Side-chain replacements in a minibinder against a bacterial Ner domain protein

The starting design was a helical minibinder of 91 residues, modelled against a bacterial Ner winged helix-turn-helix DNA-binding domain-containing protein, or possibly one domain of it. Nothing was measured in the laboratory: structures were computed, and every outcome was called from the predicted interface.

Target sequence: MATLQPPKKDAERRAWIKYQLELRGYNFASIARELGVDRSAPKSVFSKHYPKMERAIAERLGLTAEELWPERYPTGEQITRKRRSRQ

Starting design: SSPAEDRALKKRLEAIAAKLLKELKANAGDSKYMTAERYELAFIVAYVMQQLDPKLANKIQDQFIKYMPKADARRFRRLMERLLAEDADDQ

In silico complex, binder last:
């Protein structure tokens, strides 16, 4: 029943993710159990790039990790521009 | 996020909450007004505010719950309690 696009700003996105998971009967504890990781591991997704957890969360929301954290998944074109600016 | 970014976010959330509360009061208890989108907006505003100013967040939540349909109000309260309990456990 998600009717809003994922927010782009960190605080709103975190809240939206936690809300949407809860509506679908998931939470970070259940995701940690399903992945076989420590109960505290999922919260790290909000402070650092954590591809396995990003995919696990996004999948349960019916999204890709790139849709949820687009800034963490640069395209090939963006990668090329970054290399040029470093020259 | 920085203290300046937190203040800007809090101001924005206060403005959204004030507008939504005005509309909720005008449509008190009206299930046709309480669409899924409006419920979600109310919830996200209150929940993000919990991270910034819990006392203000509680006041905002109490006002939203007062004017929304009773079934929605009960669900809102339970969801908020669950998420805050999980956040405290994650500390």
């Amino acid at each position: 029943m998600a009717t809003l696009q994922p927010p782009k700003k960190d605080a709103e996105r975190r809240a939206w993710i936690k809300y949407q998971l809860e509506l679908r009967g998931y939470n970070f504890a259940s995701i940690a159990r399903e992945l076989g990781v420590d109960r505290s591991a999922p919260k790290s997704v909000f402070s650092k790039h954590y591809p396995k957890m990003e995919r696990a969360i996004a999948e349960r929301l019916g999204l890709t990790a790139e849709e949820l954290w687009p800034e963490r998944y640069p395209t090939g074109e963006q990668i090329t521009r970054k290399r040029r600016s470093r020259q | 996020s920085s203290p300046a970014e937190d203040r800007a976010l809090k101001k924005r959330l206060e403005a959204i909450a004030a507008k939504l509360l005005k509309e909720l009061k005008a449509n008190a208890g009206d299930s046709k007004y309480m669409t899924a989108e409006r419920y979600e907006l109310a919830f996200i505003v209150a929940y993000v505010m919990q991270q910034l100013d819990p006392k203000l967040a509680n006041k905002i939540q109490d006002q939203f719950i007062k004017y929304m349909p009773k079934a929605d109000a009960r669900r809102f309260r339970r969801l908020m309690e669950r998420l805050l309990a999980e956040d405290a456990d994650d500390q």

The binder lay mainly against the target helix that includes Ala11 to Glu22. From binder helix 2, Phe43, Ile44, Tyr47 and Val48 covered a surface formed by the target's Ala11, Glu12, Ala15, Trp16, Lys18 and Tyr19, while Glu40 hydrogen-bonded to the target's Thr3, Trp16 and Gln20. Binder helix 4 packed Leu83 against the same helix and ended in an acidic stretch, Glu86, Asp87, Asp89 and Asp90, which paired with the target's Arg14, Lys18 and Arg39. Binder Arg12 and Arg82 formed salt bridges with the target's Glu12 and Glu22, respectively.

Each variant was built on the best design so far, called the working design, and compared with it. All replacements were in the binder.

(1) E40K on the starting design: a probable large impairment of binding. Glu40, in helix 2, had hydrogen-bonded to the target's Thr3, Trp16 and Gln20 and rested against its Leu4 and Tyr19. With lysine there, the complex could not be modelled reliably. Lysine is longer, positively charged and unable to accept a hydrogen bond, so it probably could not satisfy donors such as the indole NH of Trp16. The starting design was kept.

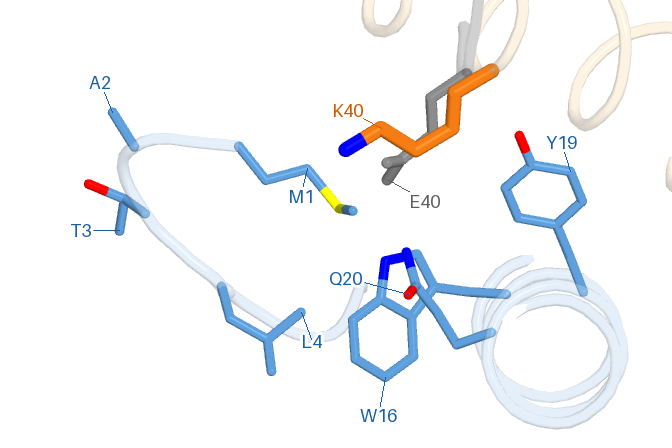
E40K near target Thr3, Trp16, Tyr19 and Gln20, with the old side chain in gray, the new one in orange and target residues in blue. Here and below, any dashes link polar atoms that lie close in one sampled model; a bond that most other predictions lack is treated as absent in the text.

(2) E37L and D89S together were predicted to disfavor binding. Glu37, in helix 2, had leaned on the target's Thr3, which leucine only grazed. Asp89, in helix 4, had formed a salt bridge with the target's Arg39, whereas the small serine kept no lasting contact. Giving up these contacts with nothing in return may explain the decline, although the two effects could not be separated. Neither replacement was kept.

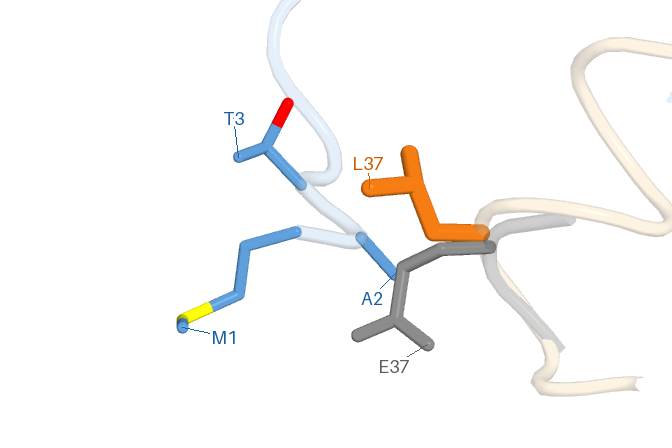
E37L beside target Met1, Ala2 and Thr3.

(3) Engineered into the working design, L9F and Q51M were predicted to loosen binding greatly. Leu9 in helix 1 and Gln51 in helix 2 had both been marginal to the interface. The new phenylalanine packed against the target's Leu4, Pro7 and Glu12, and the methionine against its Ala11, Glu12 and Ala15. The binder shifted, gaining contacts with the target's Met1 and Lys9, but binder Arg12 lost its salt bridge to Glu12, and binder Glu40 lost its hydrogen bond to Trp16 and its packing on Leu4. The added hydrophobic bulk appeared to have displaced a better arrangement, and the pair was dropped.

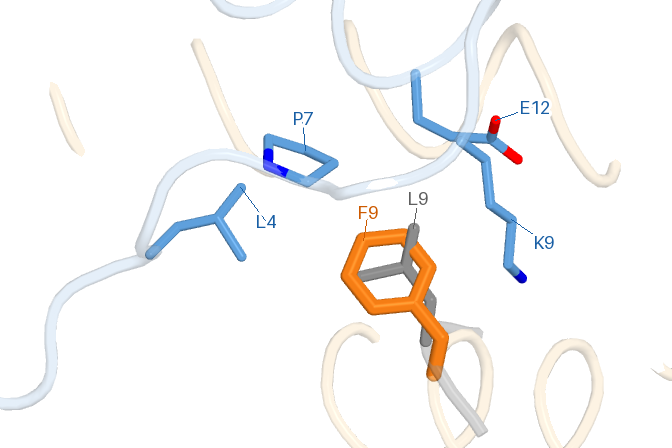
L9F near target Leu4, Pro7, Lys9 and Glu12, with the old binder laid onto the new pose.

(4) Against the target, E40F made for a much worse predicted binder. The glutamate's hydrogen bonds to the target's Thr3, Trp16 and Gln20 were unavailable to phenylalanine, and no dependable binding mode emerged. Although the target's Trp16 and Tyr19 offered aromatic neighbors, a bulky ring evidently could not stand in for a polar group. Like lysine, it lacked an oxygen to accept hydrogen bonds. Glu40 stayed.

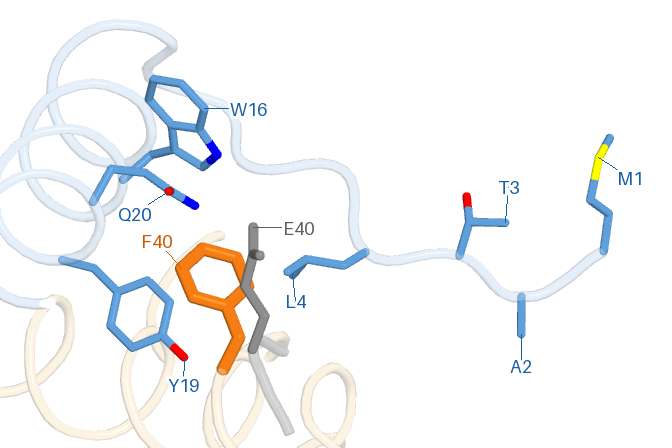
E40F among target Thr3, Leu4, Trp16, Tyr19 and Gln20.

(5) Carrying E40Q and E86Q, the binder was expected to bind the target more readily. Gln40 retained the hydrogen bond to the target's Gln20 and the packing on Tyr19, though not the contacts with Thr3, Leu4 or Trp16. In helix 4, Glu86 had bridged to the target's Lys18 and bonded to its Phe28 backbone, but had also sat close to its negatively charged Glu22. Gln86 gave up the former contacts, hydrogen-bonded to Glu22 and stayed against the target's Asn27. Glutamine keeps glutamate's shape without its charge, so relief of repulsion was a plausible cause, though neither replacement was tested alone. This variant became the working design.

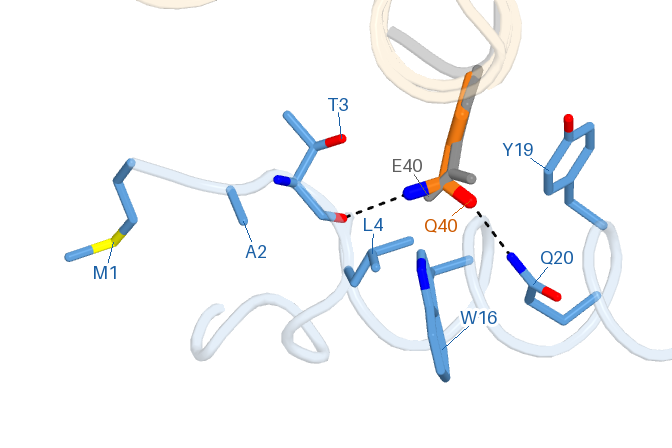
E40Q among target Thr3, Trp16, Tyr19 and Gln20.

(6) Against the working design, L83V was predicted to yield a better binder. Valine, like leucine before it, packed from helix 4 against the target's Lys18 and Glu22. The differences lay elsewhere: binder Tyr39 came onto the target's Tyr19, and binder Gln40 packed against and hydrogen-bonded to its Trp16. Meanwhile, binder Ile44 left Tyr19 and binder Gln86 lost its bond to Glu22. The shorter side chain may have let the two helices settle more favorably on the target. L83V was carried forward.

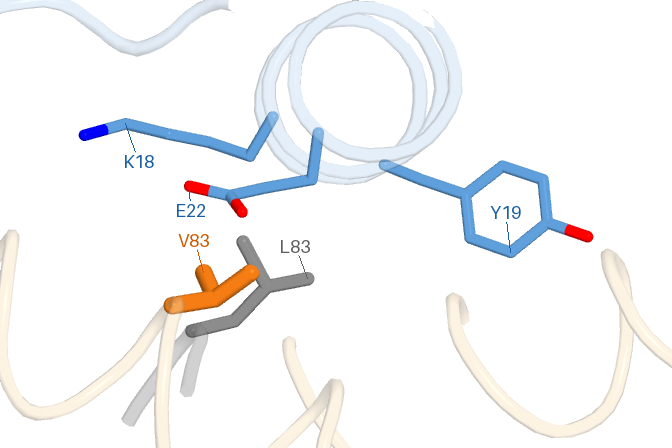
L83V against target Lys18, Tyr19 and Glu22.

(7) D89Q with D90K: a probable large impairment. At the end of helix 4, Asp89 had paired with the target's Arg39, and Asp90 with its Lys18, while also making a backbone hydrogen bond to its Lys43. The variant had no reliable placement on the target. Removing both acids and putting a lysine near the target's Lys18 probably turned attraction into repulsion, but the loss could not be assigned to one position. Both were rejected.

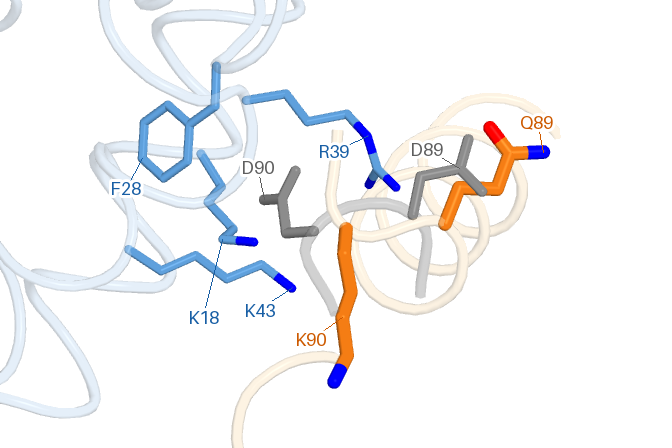
D89Q and D90K near target Lys18, Phe28, Arg39 and Lys43.

(8) E37S and D87K within the binding region were predicted to disfavor binding strongly. Glu37 by then only brushed the target's Thr3, whereas Asp87, in helix 4, held a salt bridge to its Lys18. No trustworthy complex was obtained. The charge reversal facing Lys18 was the likelier cause, although it was not isolated. The working design was unchanged.

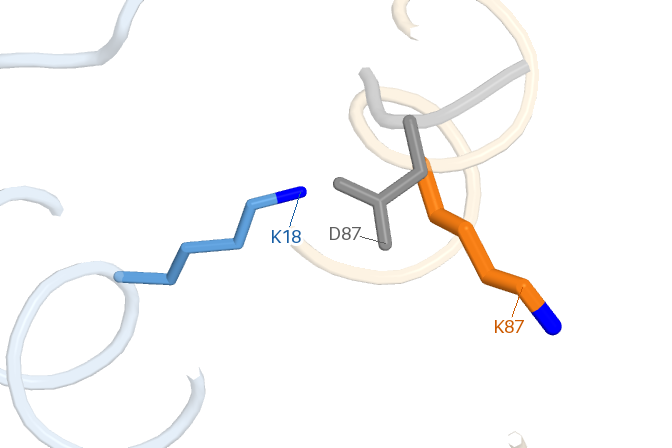
D87K next to target Lys18.

(9) Introduced together, Y47N and Q91E were predicted to loosen binding. Tyr47, in helix 2, had packed on the target's Ala15. Asparagine kept that contact and added a hydrogen bond to the target's Lys18, and binder Phe43 also reached Ala15. The terminal residue 91 remained at the fringe of the target's Lys43. However, binder Asp90 lost its salt bridge to Lys18, and binder Gln86 a hydrogen bond to the target's Asn27. The new bond may have been a poor exchange for these and for the aromatic ring. The pair was discarded.

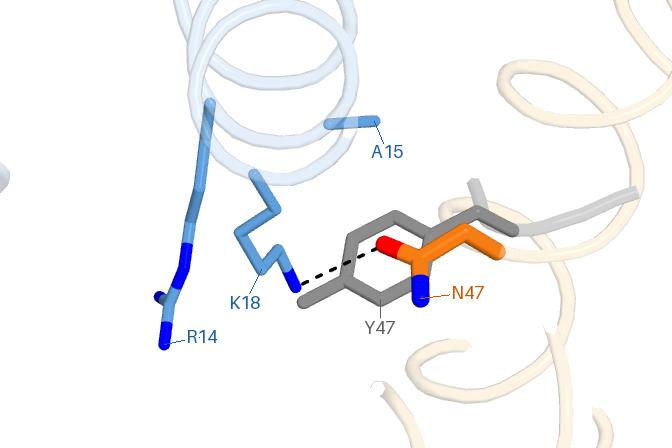
Y47N near target Arg14, Ala15 and Lys18.

(10) F43L made for a much poorer binder in the prediction. Phe43, in helix 2, had packed on the target's Tyr19, and with leucine the binder found no well-defined position. Because this was a single replacement that stayed hydrophobic, it suggested that the site needed the size or flat face of the aromatic ring. Phe43 was retained.

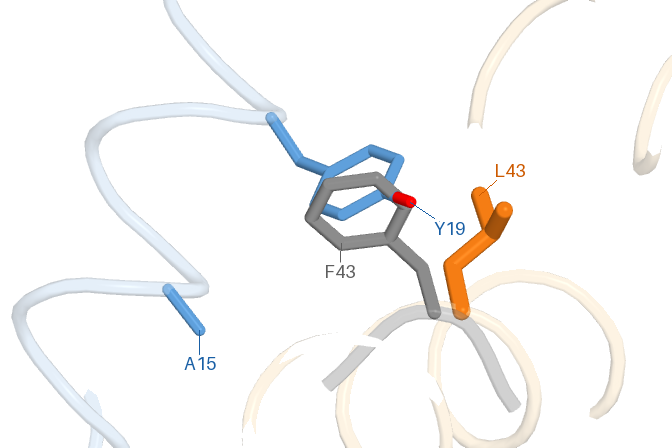
F43L beside target Ala15 and Tyr19.

(11) With E37Y and F43A, the binder was expected to bind far less readily. Glu37 had made only a glancing contact with the target's Thr3, while alanine removed the ring that had lain on its Tyr19. The modelled complex was again unreliable. In view of F43L, losing the ring was probably sufficient, and little could be learned about Tyr37. Neither was kept.

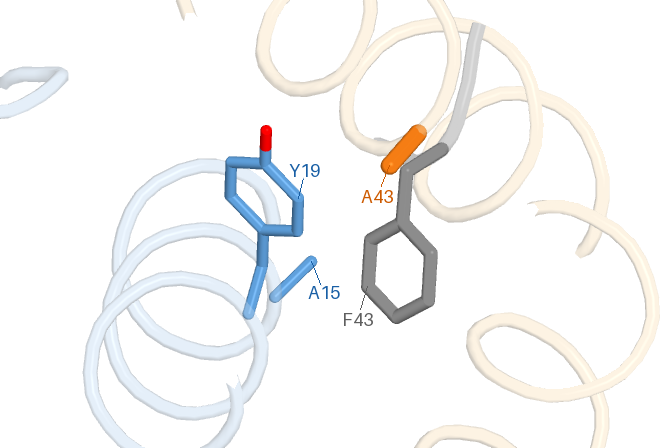
F43A beside target Ala15 and Tyr19.

(12) Y33F and D89K were predicted to leave the binder better than the working design. Position 33, in a loop, made no persistent target contact with either side chain. Lys89 gave up the aspartate's salt bridge to the target's Arg39 but packed against that residue instead. Binder Asp90 then paired with Arg39, and binder Gln86 left the target's Asn27 and hydrogen-bonded to Arg39. A lysine beside an arginine would ordinarily seem unfavorable, but its hydrocarbon stem can pack while neighbors supply the polar partners. This rearrangement may explain the gain, though Y33F could have contributed indirectly. Both were carried forward.

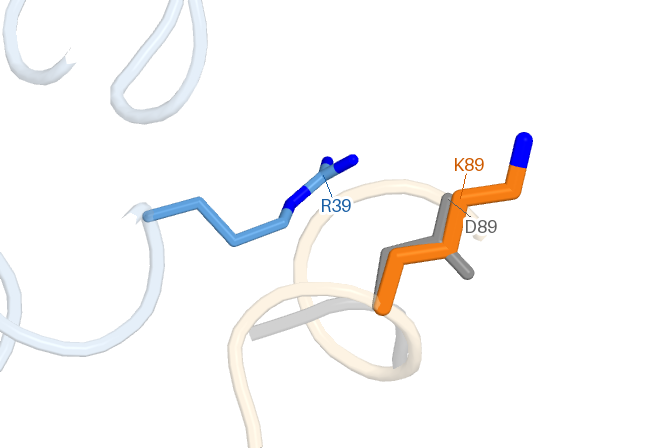
D89K alongside target Arg39.

(13) L79N with D87S: a probable large impairment. In helix 4, Leu79 had packed on the target's Tyr19 and Glu22, and Asp87 had bridged to its Lys18. The variant could not be placed with any certainty. It put a polar amide at a packing position and removed an acid facing Lys18, either of which might have been responsible. The pair was rejected.

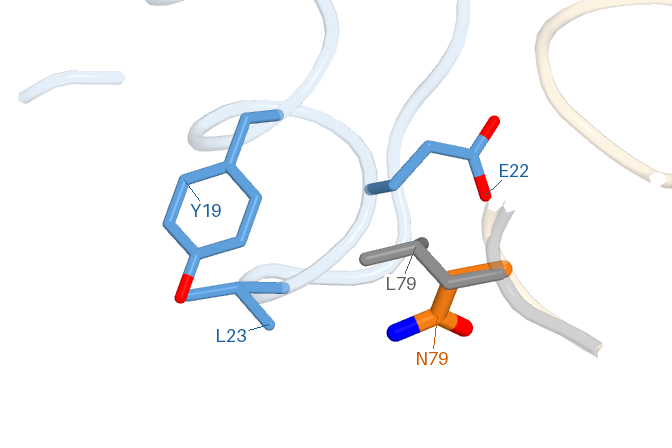
L79N near target Tyr19, Glu22 and Leu23, with the variant laid onto the earlier design's pose.

(14) I16M and Y39F had a neutral predicted influence on binding. Binder position 16, in helix 1, stayed clear of the target. In helix 2, Phe39 packed on the target's Tyr19 as tyrosine had, suggesting that the hydroxyl was dispensable. Binder Gln40 lost its hydrogen bond to the target's Trp16 at no evident cost. The working design was kept.

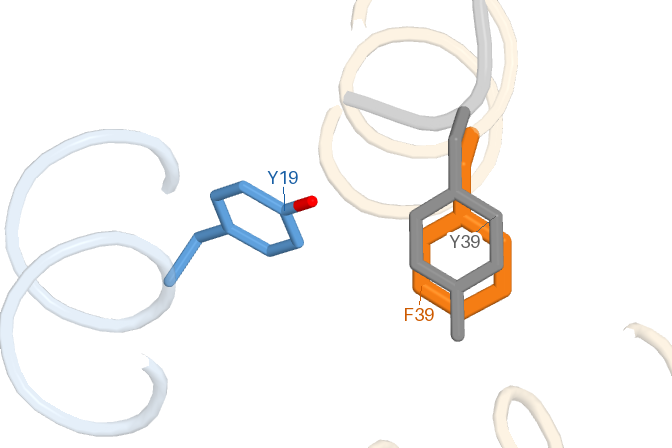
Y39F against target Tyr19.

(15) Engineered into the working design, F43Q and D87N were predicted to loosen binding severely. Binder Phe43 had covered the target's Tyr19, and binder Asp87 had paired with its Lys18. The amides supplied neither a ring nor a charge, and no credible complex resulted. Given the earlier losses at position 43, the variant could not show whether a neutral residue was tolerable at 87. It was discarded.

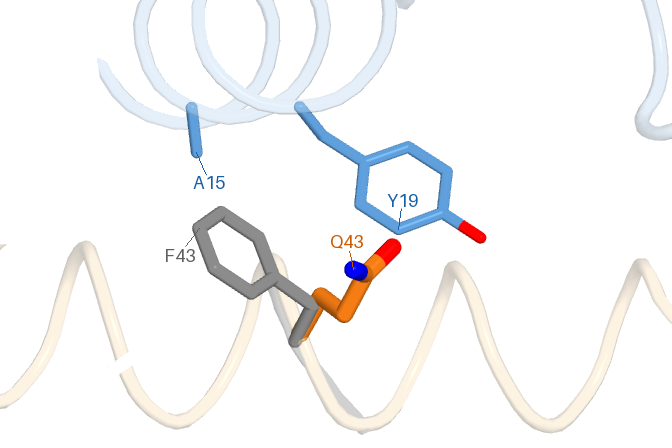
F43Q near target Ala15 and Tyr19, with the variant laid onto the earlier design's pose.

(16) I16M alone made for an essentially unchanged predicted binder. Neither isoleucine nor methionine at this helix 1 position held a contact with the target, consistent with a conservative exchange outside the interface. It was not adopted.

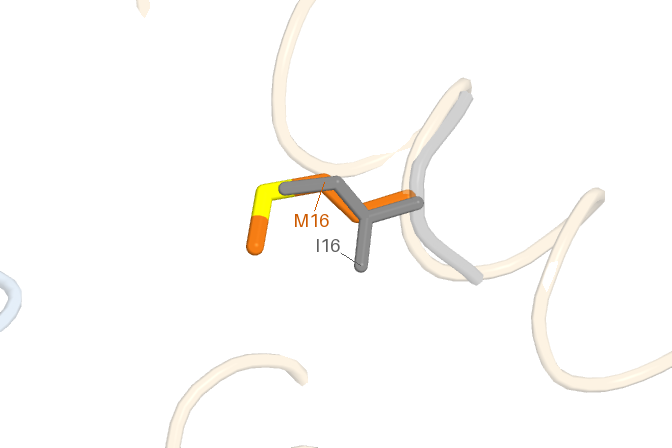
I16M, with no target residue close enough to be drawn.

(17) Bearing E23Q and A57G, the binder was expected to bind about as before. These positions, in helices 1 and 3, did not engage the target before or after, and the only gain was binder Gln86 resting against the target's Asn27. Glycine tends to destabilize helices, but no penalty was apparent at the interface. Neither replacement was kept.

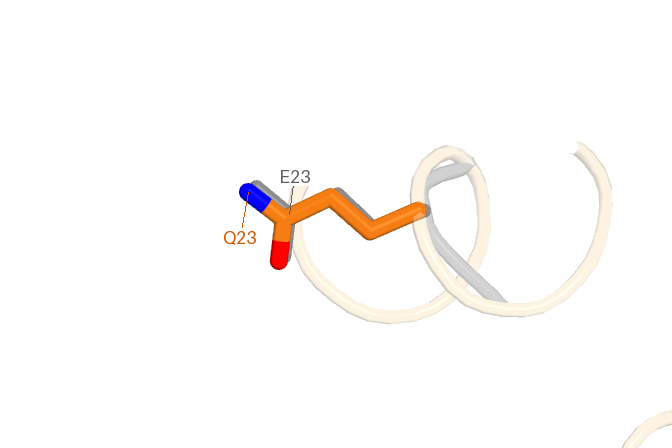
E23Q, with no target residue near enough to be shown.

(18) Against the working design, A71K and L79V were predicted to leave binding about the same. Position 71, in helix 4, remained out of contact. Val79 only skimmed the target's Tyr19 and Glu22, on which leucine had packed, while binder Gln86 gained contact with the target's Asn27. Full packing at position 79 thus seemed unnecessary, at least with a hydrophobic side chain. The pair was not adopted.

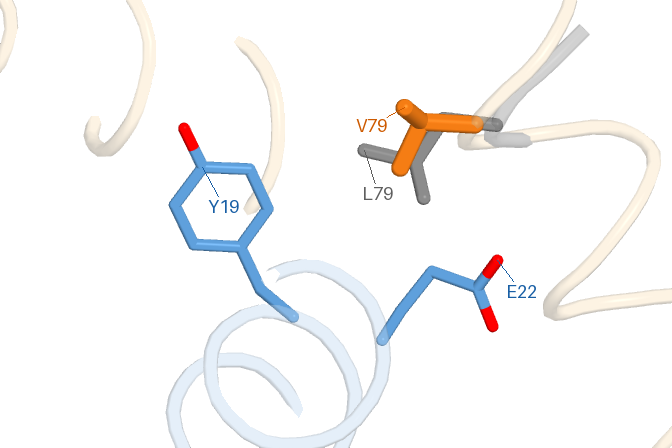
L79V near target Tyr19 and Glu22.

(19) Y39F with A88K: probably no net change. Binder Phe39 again preserved the packing on the target's Tyr19. Position 88, in helix 4, had no stable target contact as alanine or lysine, which may be why a positive charge was tolerated so near Asp87. The working design was kept.

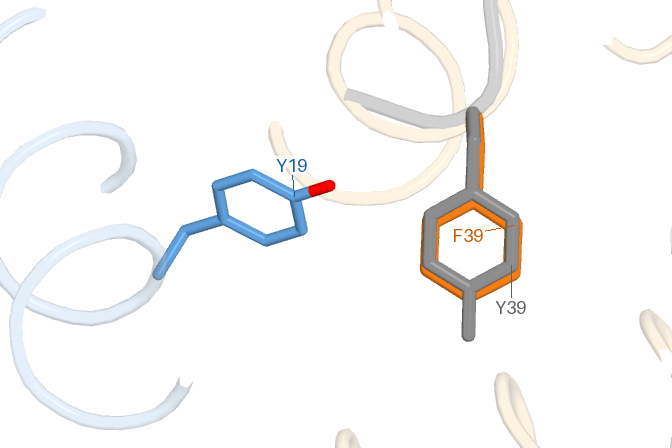
Y39F packed against target Tyr19.

The best design overall was variant 12, which carried Y33F, E40Q, L83V, E86Q and D89K. Its interface was modelled with confidence, and it was predicted to bind far better than the starting design.

Final design: SSPAEDRALKKRLEAIAAKLLKELKANAGDSKFMTAERYQLAFIVAYVMQQLDPKLANKIQDQFIKYMPKADARRFRRLMERVLAQDAKDQ

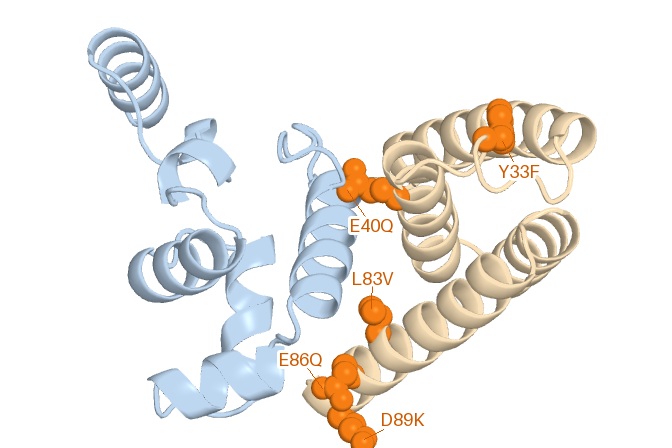
The whole final complex, with the target in pale blue, the binder in pale orange and the side chains that differ from the start as orange spheres.

The predictions favored a binder that covered the target's Ala11, Ala15, Trp16 and Tyr19 with helix 2. Phe43 against Tyr19 was the clearest packing requirement, since even leucine could not substitute. Binder Ile44, Tyr47 and Val48 completed this surface, and either tyrosine or phenylalanine served at position 39. Position 40, facing the target's Trp16 and Gln20, suited glutamine or glutamate, side chains able to accept hydrogen bonds, and not lysine or phenylalanine.

On helix 4, the predictions favored valine over leucine at 83, a hydrophobic residue at 79, and acids at 87 and 90 facing the target's Lys18, although those acids were only ever replaced alongside other residues. Charge was best judged locally: neutral Gln86 and positive Lys89 each entered with a predicted gain, as one of a pair, and ended up engaging the target's Arg39 together with Asp90. Binder Arg12 and Arg82, never varied, paired with the target's Glu12 and Glu22. The changes to avoid were losing the ring at 43, losing the hydrogen-bond acceptor at 40, placing positive charge opposite Lys18, and adding bulk at 9 and 51 together, which accompanied a shift of the binder on its site.